Designing a nanobody against a helical site on an Aurantimonas phasin

The site on this phasin family protein from Aurantimonas posed a problem of mixed chemistry. Its helices presented leucines and small residues alongside asparagines, glutamates and aspartates, so a binder had to cover nonpolar surface while accommodating groups that are costly to take out of water. The binder was a 126-residue nanobody, mutated by a script, with each step built on and compared with the best design so far, the working design. All structures and outcomes here are computed predictions, untested by experiment.

Target sequence: MAKDNTDNSSNDIADTLERELSDEFGKAVSPSSKSSSVPANPKGATPVALPRRIAGGFLGVRDDLDERAREWRNMSRAIAQQRPLLETLEAERGALLETLVKTAEEAIADGKALTLLMESTKNGDVTGNLTERFDASVNTLEELAGVSTALTDNLLSLRSSWEQYFSLVLKGQEMQEGRRQD

Starting nanobody: QVQLVESGGGLVQAGGSLRLSCAASGRFFSFPYMGWYRQAPGKQRELVAAIDTDGSTEYGDFVKGRFTISRGNAKNTVYLQMNSLSVEDTAVYYCAAALGKFRGGGRFKESRFKYWGQGTQVTVSS

A model of the two together, with the target as the first chain:
Amino acid sequence: MAKDNTDNSSNDIADTLERELSDEFGKAVSPSSKSSSVPANPKGATPVALPRRIAGGFLGVRDDLDERAREWRNMSRAIAQQRPLLETLEAERGALLETLVKTAEEAIADGKALTLLMESTKNGDVTGNLTERFDASVNTLEELAGVSTALTDNLLSLRSSWEQYFSLVLKGQEMQEGRRQD
Amino acid sequence: QVQLVESGGGLVQAGGSLRLSCAASGRFFSFPYMGWYRQAPGKQRELVAAIDTDGSTEYGDFVKGRFTISRGNAKNTVYLQMNSLSVEDTAVYYCAAALGKFRGGGRFKESRFKYWGQGTQVTVSS
Repeated sequence: MAKDNTDNSSNDIADTLERELSDEFGKAVSPSSKSSSVPANPKGATPVALPRRIAGGFLGVRDDLDERAREWRNMSRAIAQQRPLLETLEAERGALLETLVKTAEEAIADGKALTLLMESTKNGDVTGNLTERFDASVNTLEELAGVSTALTDNLLSLRSSWEQYFSLVLKGQEMQEGRRQD
Repeated sequence: QVQLVESGGGLVQAGGSLRLSCAASGRFFSFPYMGWYRQAPGKQRELVAAIDTDGSTEYGDFVKGRFTISRGNAKNTVYLQMNSLSVEDTAVYYCAAALGKFRGGGRFKESRFKYWGQGTQVTVSS
């Protein structure tokens, strides 16, 4: 197997593994995956007859390679399916973080405006609407709490999805290391 | 950024029906509050319908049972079923959402909704 742990790059290990799994899957599948495009029933590729004692050994090796190709294909598909979910979760987290900053800035501004109005009211200026300023501060704080809840929900989902993705990557690396050590 | 996208607007004859749809971005969090506002030319924007995550609803007085707001199966999706439409219903309809949960009683205020779509035109011809 062509899995080498020679990458010193800051590239995502999962991307590197996917590339290597796809290459090995291509090589392992290419000679044996042509059945749908081959004429129906070309018995003519008959190999030379082998002694019975040897045939089982060669067939056993071929069956093992075909099984490993299927495992790599399934692993590559699972990794590819998981990646867009992680990207969506990360994008939503980024948007929620930006929203958190904006909402916190609004809450600070509302709090300052409320403080100024309370001070001017203590000094006899009753032209402002204190009820509106209290309501604005409460509403912005309630929105900030809502953003925090949404970010928490996203982060819990992101953790779960990332743990699954990492598990798939580790399993793929173990499959490649086992082959090389053999 | 959070985005809201409306669809389903158009031209309809008086007495007809339309169904508006709105989807907000966000697959992995929920807006506790979503709703519809409308604005006719020369008028202030007004509440049409709002819905909480628990399914409780509020309608503008002019609705008089003709419209129904509902949440879709997809997260952050709401519909407005509009029946018995009249020329007075001609307006731009906006989807709106809030992440804050409002504790006070009383009417919804437009300022509580921080997220808005671009609007969809509904035109009712006589």

Numbering is sequential along each chain and follows no antibody scheme. In the binder's CDR1 loop, Phe28 lay against target Leu85, Thr88, Leu89 and Ser157, and Phe29 against target Leu96 and Ala150, while the backbones of Arg27 and Phe28 hydrogen-bonded to target Glu92. In CDR3, Leu99 covered target Gly146, Val147 and Ala150, Arg103 paired with target Glu142, and Leu99, Gly100, Lys114 and Tyr115 gathered around target Glu143.

The first step put aspartate in place of Phe28 and arginine in place of Lys114. Once these mutations were made in the binder, the predicted interaction was severely undermined. Phe28 had covered a leucine-rich patch and Lys114 had rested on target Glu143, but the variant could not be placed reliably. A carboxylate near target Leu89 and Glu92 seemed a likelier cause than the exchange of one positive side chain for another.

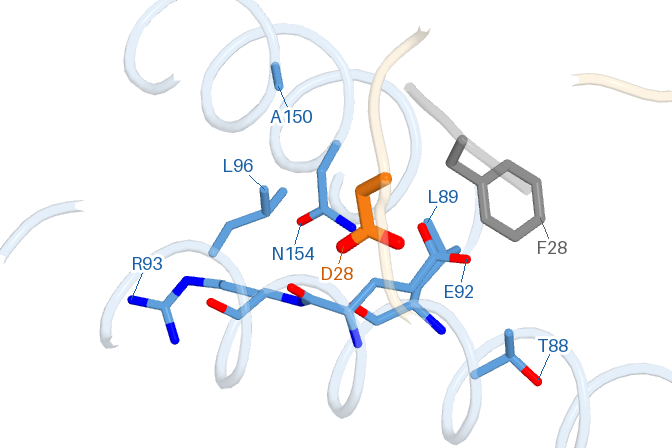
Aspartate in place of Phe28, overlaid on the earlier pose near target Leu89 and Glu92, with the old side chain gray, the new one orange and target residues blue. The close-ups each come from a single predicted structure, whose polar contacts are dashed; the text follows the consensus of the predictions, so the two can differ.

The second step put valine in place of Phe28 and isoleucine in place of Phe29. Under these mutations, the computed affinity moved sharply downward, and no dependable binding geometry emerged. Both replacements were hydrophobic, which suggested that greasiness alone was insufficient. Short, branched side chains probably could not cover the target's leucines as the two rings had.

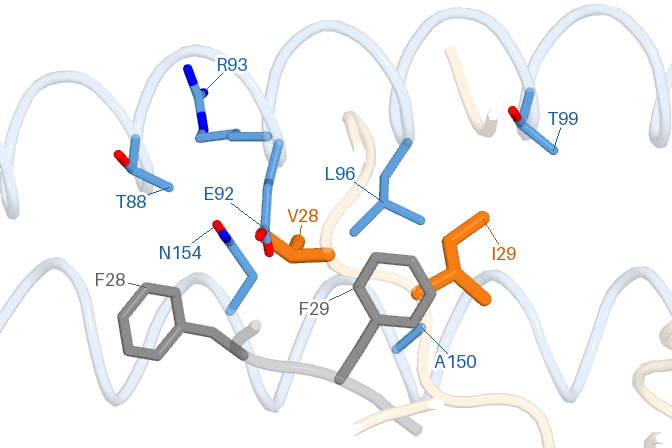
Valine and isoleucine in place of Phe28 and Phe29, overlaid on the earlier pose near target Glu92, Leu96 and Ala150.

For the variant with methionine in place of Phe28 and asparagine in place of Lys114, the interface was predicted to bind far worse. Its position on the target was uncertain. Flexible methionine lacked the flat face that had met target Leu89, and asparagine removed a positive charge beside target Glu143. Either loss could have mattered.

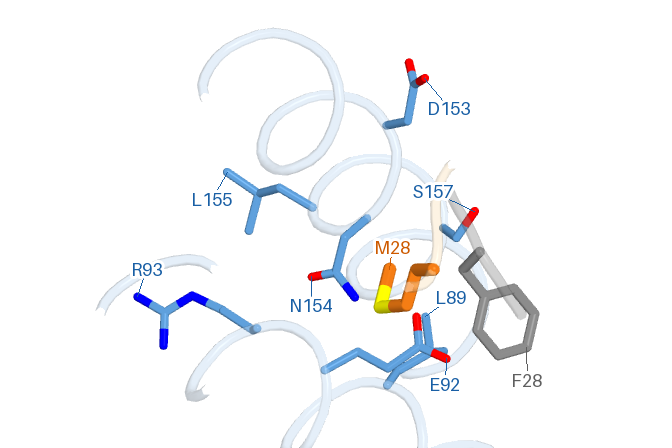
Methionine in place of Phe28, overlaid on the earlier pose near target Leu89, Asn154 and Ser157.

Once valine was put in place of Phe29 and asparagine in place of Lys101, the modelled interaction was weakened, with no trustworthy structure to inspect. Phe29 had sat on target Leu96 and Ala150, whereas Lys101 had only grazed target Glu142. Lost nonpolar coverage was a plausible cause, though the lysine's charge may also have counted.

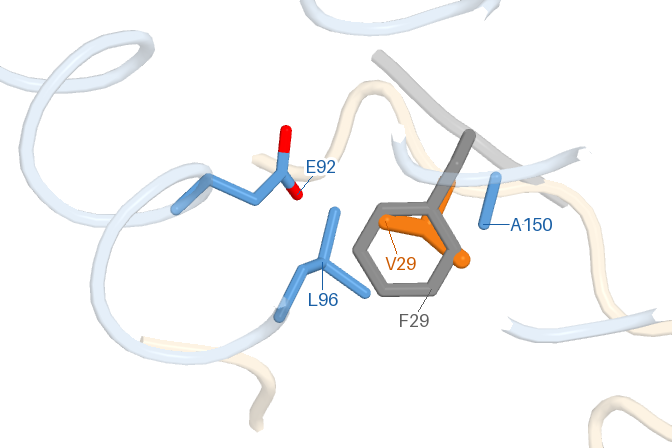
Valine in place of Phe29, with target Glu92, Leu96 and Ala150.

The fifth step put methionine in place of Phe29 and phenylalanine in place of Tyr115. Under this pair, the predicted affinity fell steeply, and the new contacts could not be determined. The binder gave up both the ring against target Leu96 and the hydroxyl of Tyr115, a residue that had hydrogen-bonded to target Glu143. Even these conservative exchanges may have loosened both loops.

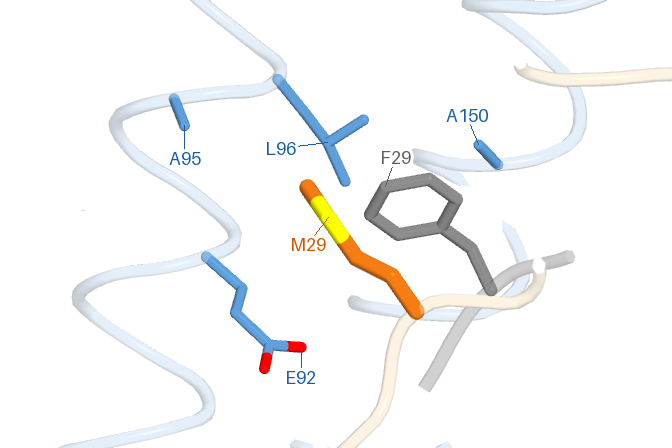
Methionine in place of Phe29, with target Ala95, Leu96 and Ala150.

For the variant with aspartate in place of Phe28 and isoleucine in place of Leu99, computed binding was far worse, and the complex was poorly defined. Aspartate again brought charge to a leucine-rich patch. Isoleucine, branching closer to the backbone, may also have fitted less well over target Gly146, Val147 and Ala150, but its effect could not be separated.

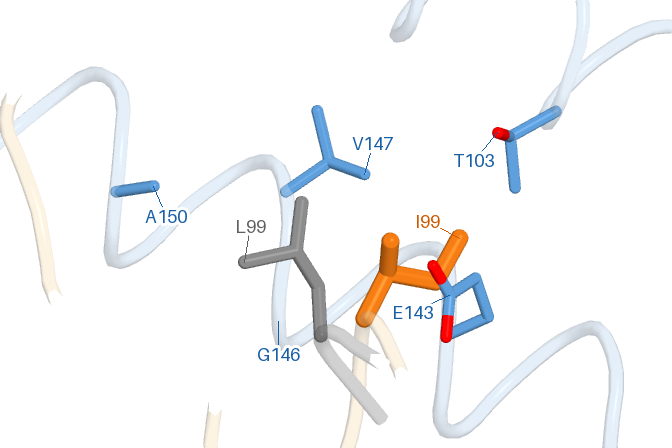
Isoleucine in place of Leu99, overlaid on the earlier pose near target Gly146, Val147 and Ala150.

Once serine was put in place of Ala98 and glycine in place of Phe102, the predicted interaction was strengthened. Ala98 had only brushed target Glu143, whereas serine hydrogen-bonded to it. Phe102 had lacked a steady partner, whereas the glycine backbone bonded to target Glu142. In CDR1, the backbone bonds to target Glu92 gave way to a salt bridge from Arg27, and Phe28 gained contact with target Ala150 and Asp153. A small hydroxyl and a less bulky loop may have suited the neighbouring glutamates, though neither mutation could be credited alone. Both entered the working design.

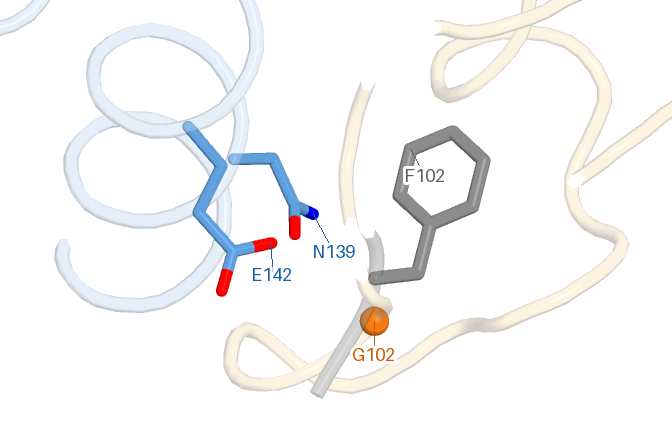
Glycine in place of Phe102, with target Asn139 and Glu142.

The eighth step put proline in place of both Lys101 and Gly105. Under these mutations, the expected affinity dropped far below that of the new working design, and no reliable arrangement was found. The backbones at these positions had bonded to target Glu142 and Asn139, respectively. Proline has no amide hydrogen and restricts the chain, so it probably disrupted this stretch of CDR3.

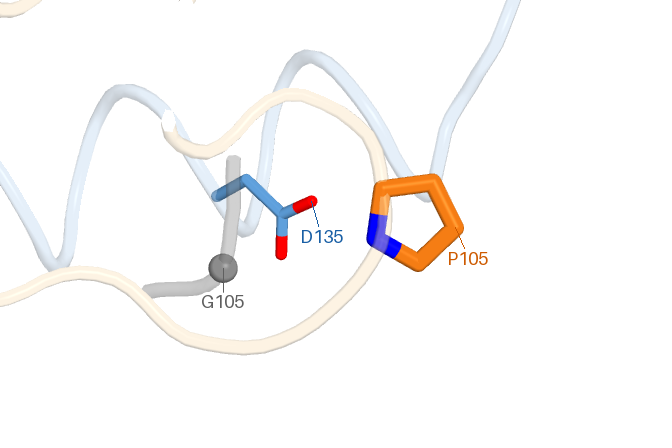
Proline in place of Gly105, overlaid on the earlier pose near target Asp135.

For the variant with aspartate in place of Ser56 and proline in place of Gly105, the interface was modelled as binding far worse, with its geometry unresolved. Ser56, in CDR2, had made no lasting contact, while Gly105 had bonded to target Asn139. Suspicion fell on the recurring proline, although extra negative charge might also have been unwelcome at an acidic site.

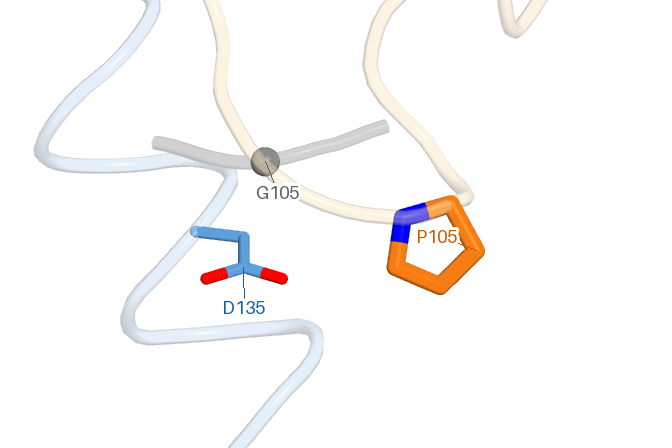
Proline in place of Gly105, superimposed on the earlier pose beside target Asp135.

Once aspartate was put in place of Phe28 and arginine in place of Lys101, the computed interaction was badly undermined, leaving no credible placement. Phe28 had by now spanned target Leu89, Glu92, Ala150, Asp153, Asn154 and Ser157. Arginine kept the lysine's charge and could in principle keep its backbone bond, so an aspartate facing target acids was the likelier problem.

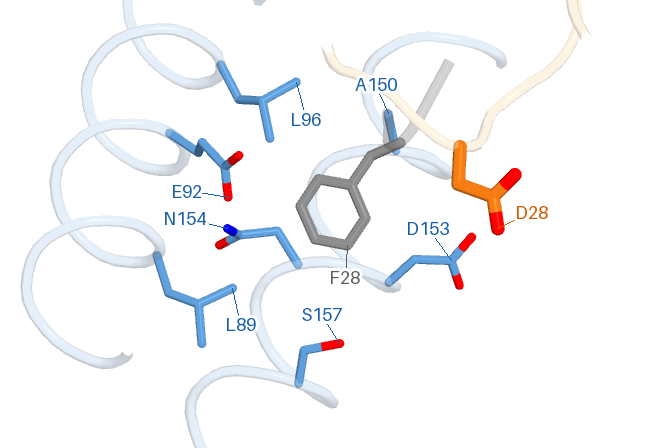
Aspartate in place of Phe28, overlaid on the earlier pose near target Leu89, Glu92 and Asp153.

The eleventh step put tryptophan in place of Phe29 and valine in place of Gly100. Under these mutations, the predicted affinity moved far downward, and the binding mode was unclear. Phe29 had fitted against target Leu96, Val147 and Ala150, and the Gly100 backbone had bonded to target Glu143. Both replacements added bulk, and either may have crowded the helices.

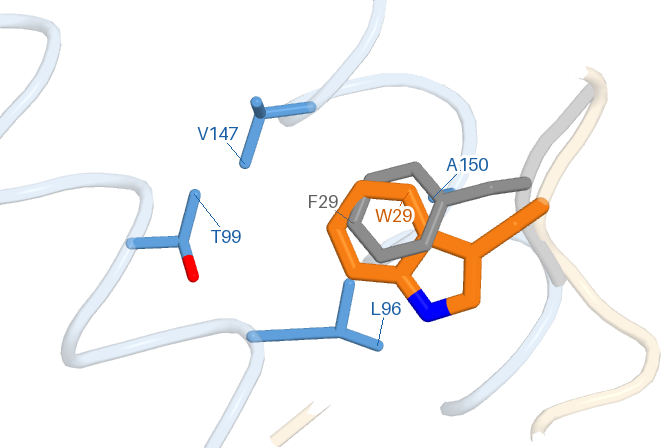
Tryptophan in place of Phe29, with target Leu96, Val147 and Ala150.

For the variant with tyrosine in place of Gly105 and threonine in place of Tyr115, binding was expected to be much worse. Its contacts could not be assigned. Gly105 had offered its backbone to target Asn139, perhaps in a turn that suited neither tyrosine nor proline. Tyr115 had only skimmed target Thr99, Thr103, Glu143 and Val147, but its ring may have supported the loop.

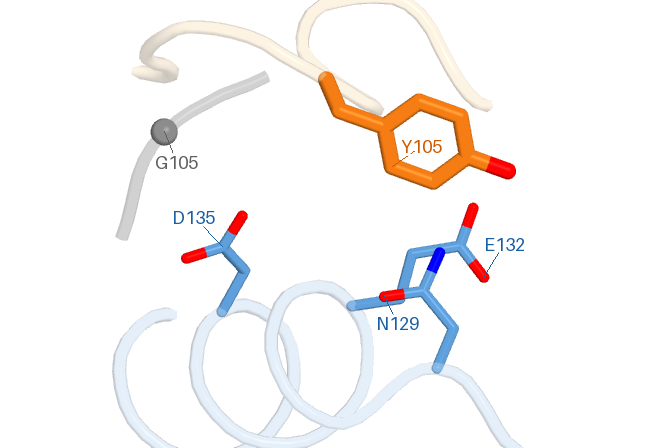
Tyrosine in place of Gly105, overlaid on the earlier pose near target Asn129, Glu132 and Asp135.

Once arginine was put in place of both Tyr33 and Lys114, the predicted interaction was preserved at about the level of the working design. Arg33 lightly touched target Asn139 and Glu142, where tyrosine had made no steady contact. Arg114 stayed against target Glu143 and added a hydrogen bond to target Thr103 and a salt bridge to target Glu106. The binder's backbone gained a bond from Gly105 to target Asp135 but lost that from Gly100 to target Glu143. The added contacts brought no net benefit, and the pair was not kept.

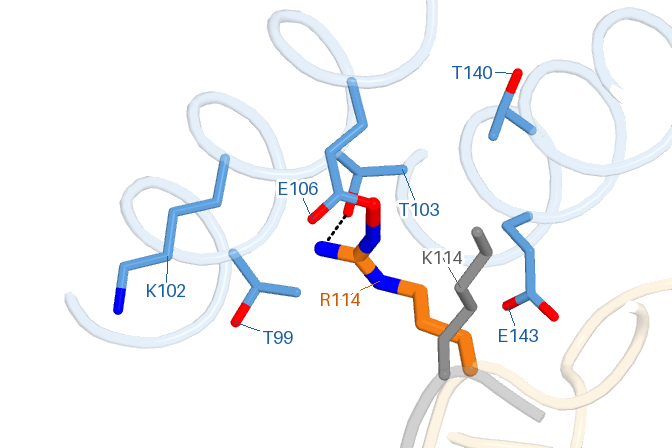
Arginine in place of Lys114, with target Thr103, Glu106 and Glu143.

The fourteenth step put threonine in place of Phe28 and phenylalanine in place of Leu99. Under this pair, the modelled affinity moved downward. Threonine hydrogen-bonded to target Glu92 but no longer reached target Leu89, Ala150 or Asp153, and the binder's Arg27 lost its salt bridge. Phe99 kept the leucine's contacts and added target Ala150. This pointed to position 28, where polar bonds seemed a poor substitute for the ring's coverage.

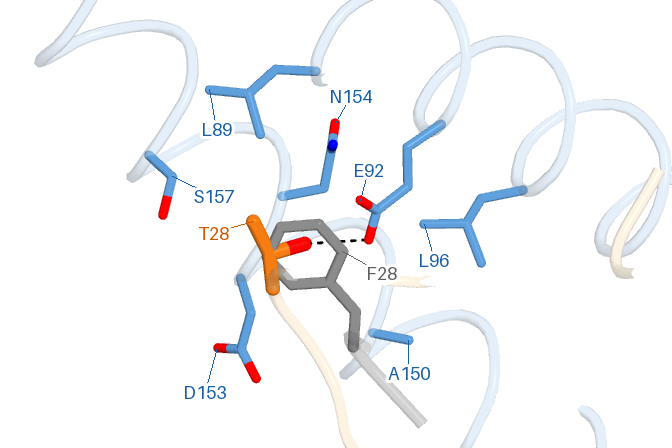
Threonine in place of Phe28, with target Leu89, Glu92, Asn154 and Ser157.

For the variant with lysine in place of Pro32 and arginine in place of Tyr33, the interface was predicted to bind far better. Neither original residue had held the target steadily, nor did Lys32, but Arg33 hydrogen-bonded to target Asn139. In CDR3, Arg112 gained a salt bridge with target Glu132 and Gly105 a backbone bond to target Asp135, while Gly100 and Lys101 lost their backbone bonds. Arg33 had brought no gain when paired with Arg114, and the contacts did not fully explain the difference. Replacing proline may have repositioned the arginine, or the added positive charge may have complemented the acidic surface. Both mutations joined the working design.

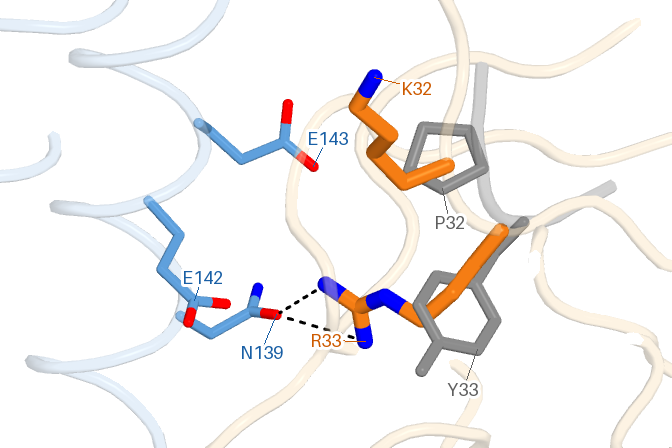
Lysine in place of Pro32 and arginine in place of Tyr33, with target Asn139, Glu142 and Glu143.

Once glutamine was put in place of Arg33 and asparagine in place of Lys101, the computed interaction was weakened. Gln33 lost hold of target Asn139, although the binder's Gly104 and Arg112 gained bonds to it. Asn101 made a backbone bond to target Glu142, which lysine had only grazed. However, Lys109 and Arg112 lost their salt bridges to target Glu132, and Gly105 its bond to target Asp135. Hydrogen bonds apparently did not make up for lost charge pairing.

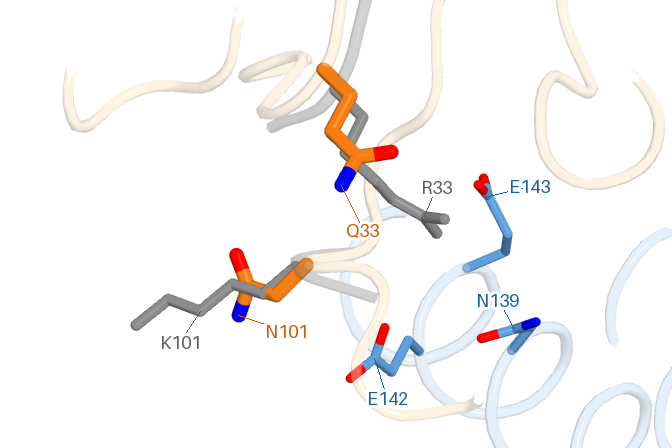
Glutamine in place of Arg33 and asparagine in place of Lys101, with target Asn139, Glu142 and Glu143.

The seventeenth step put isoleucine in place of Lys109 and lysine in place of Tyr115. Under these mutations, the expected affinity fell sharply. Lys109 had paired with target Glu132, whereas isoleucine found no stable partner. Lys115 hydrogen-bonded to target Thr99, which tyrosine had only brushed. In CDR1, Phe28 shifted from target Leu96 and Ala150 toward Leu85, and Arg27 lost its salt bridge, suggesting that both ends of the interface had been disturbed.

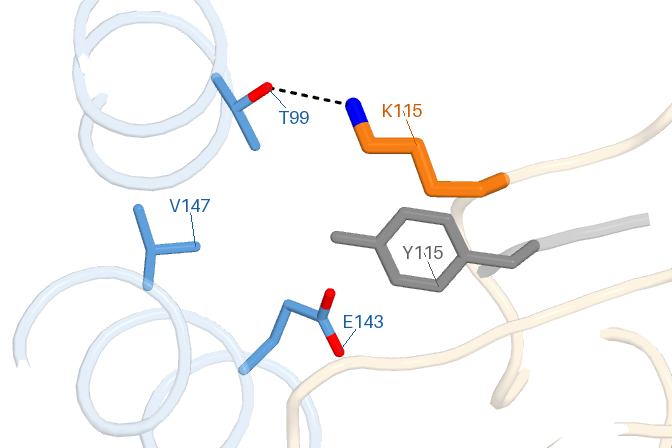
Lysine in place of Tyr115, with target Thr99, Glu143 and Val147.

For the variant with asparagine in place of Lys101 and phenylalanine in place of Gly102, predicted binding was worse. Asn101 turned a light touch on target Glu142 into a backbone bond, and Phe102 kept its own bond there while adding contact with target Asp135 and Asn139. The binder's Arg103, however, lost its backbone bond to that glutamate. The contacts alone explained little, and reduced positive charge or loop flexibility may have been responsible.

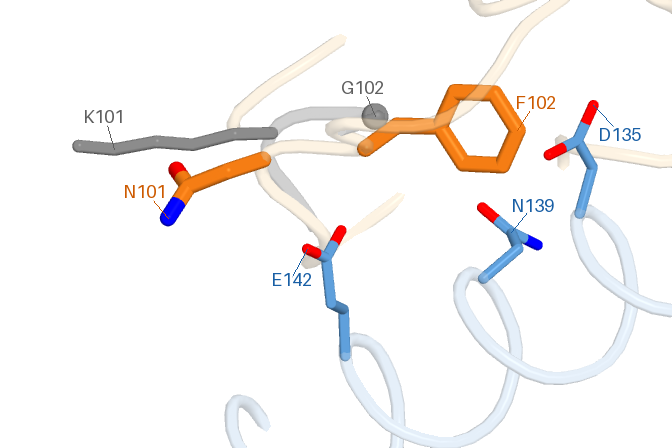
Asparagine in place of Lys101 and phenylalanine in place of Gly102, with target Asp135, Asn139 and Glu142.

The best design came from the fifteenth step and carried Lys32, Arg33, Ser98 and Gly102. It was predicted to bind far better than the starting nanobody, with a confidently modelled interface.

Final nanobody: QVQLVESGGGLVQAGGSLRLSCAASGRFFSFKRMGWYRQAPGKQRELVAAIDTDGSTEYGDFVKGRFTISRGNAKNTVYLQMNSLSVEDTAVYYCAASLGKGRGGGRFKESRFKYWGQGTQVTVSS

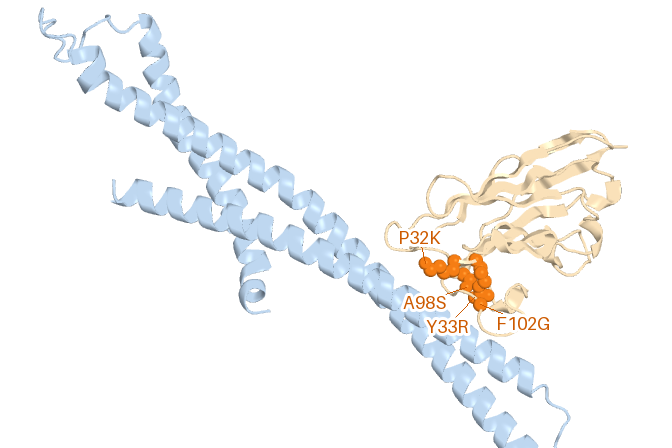
The whole final complex, with the target pale blue, the binder pale orange and the side chains that differ from the start as orange spheres.

The predictions favored a binder with phenylalanine at positions 28 and 29, covering target Leu89, Leu96 and Ala150, and a nonpolar residue such as Leu99 over target Gly146 and Val147. Around these, they favored positive side chains, with Arg27 at target Glu92, Arg103 at target Glu142, and Lys109 and Arg112 at target Glu132. They also favored Lys32 together with Arg33, which reached target Asn139, and Ser98 together with Gly102, which bonded to target Glu143 and Glu142.

Mutations always came in pairs, so individual preferences remained inferences. The predictions argued against acidic, smaller or nonaromatic residues at binder position 28, smaller or larger ones at 29, and proline or added bulk at CDR3 glycines, especially Gly105. Every variant that replaced Lys101, Lys109 or Tyr115 also fared worse. What they favored overall was keeping the aromatic pair intact while offering the target's acids positive charge and a flexible, hydrogen-bonding loop.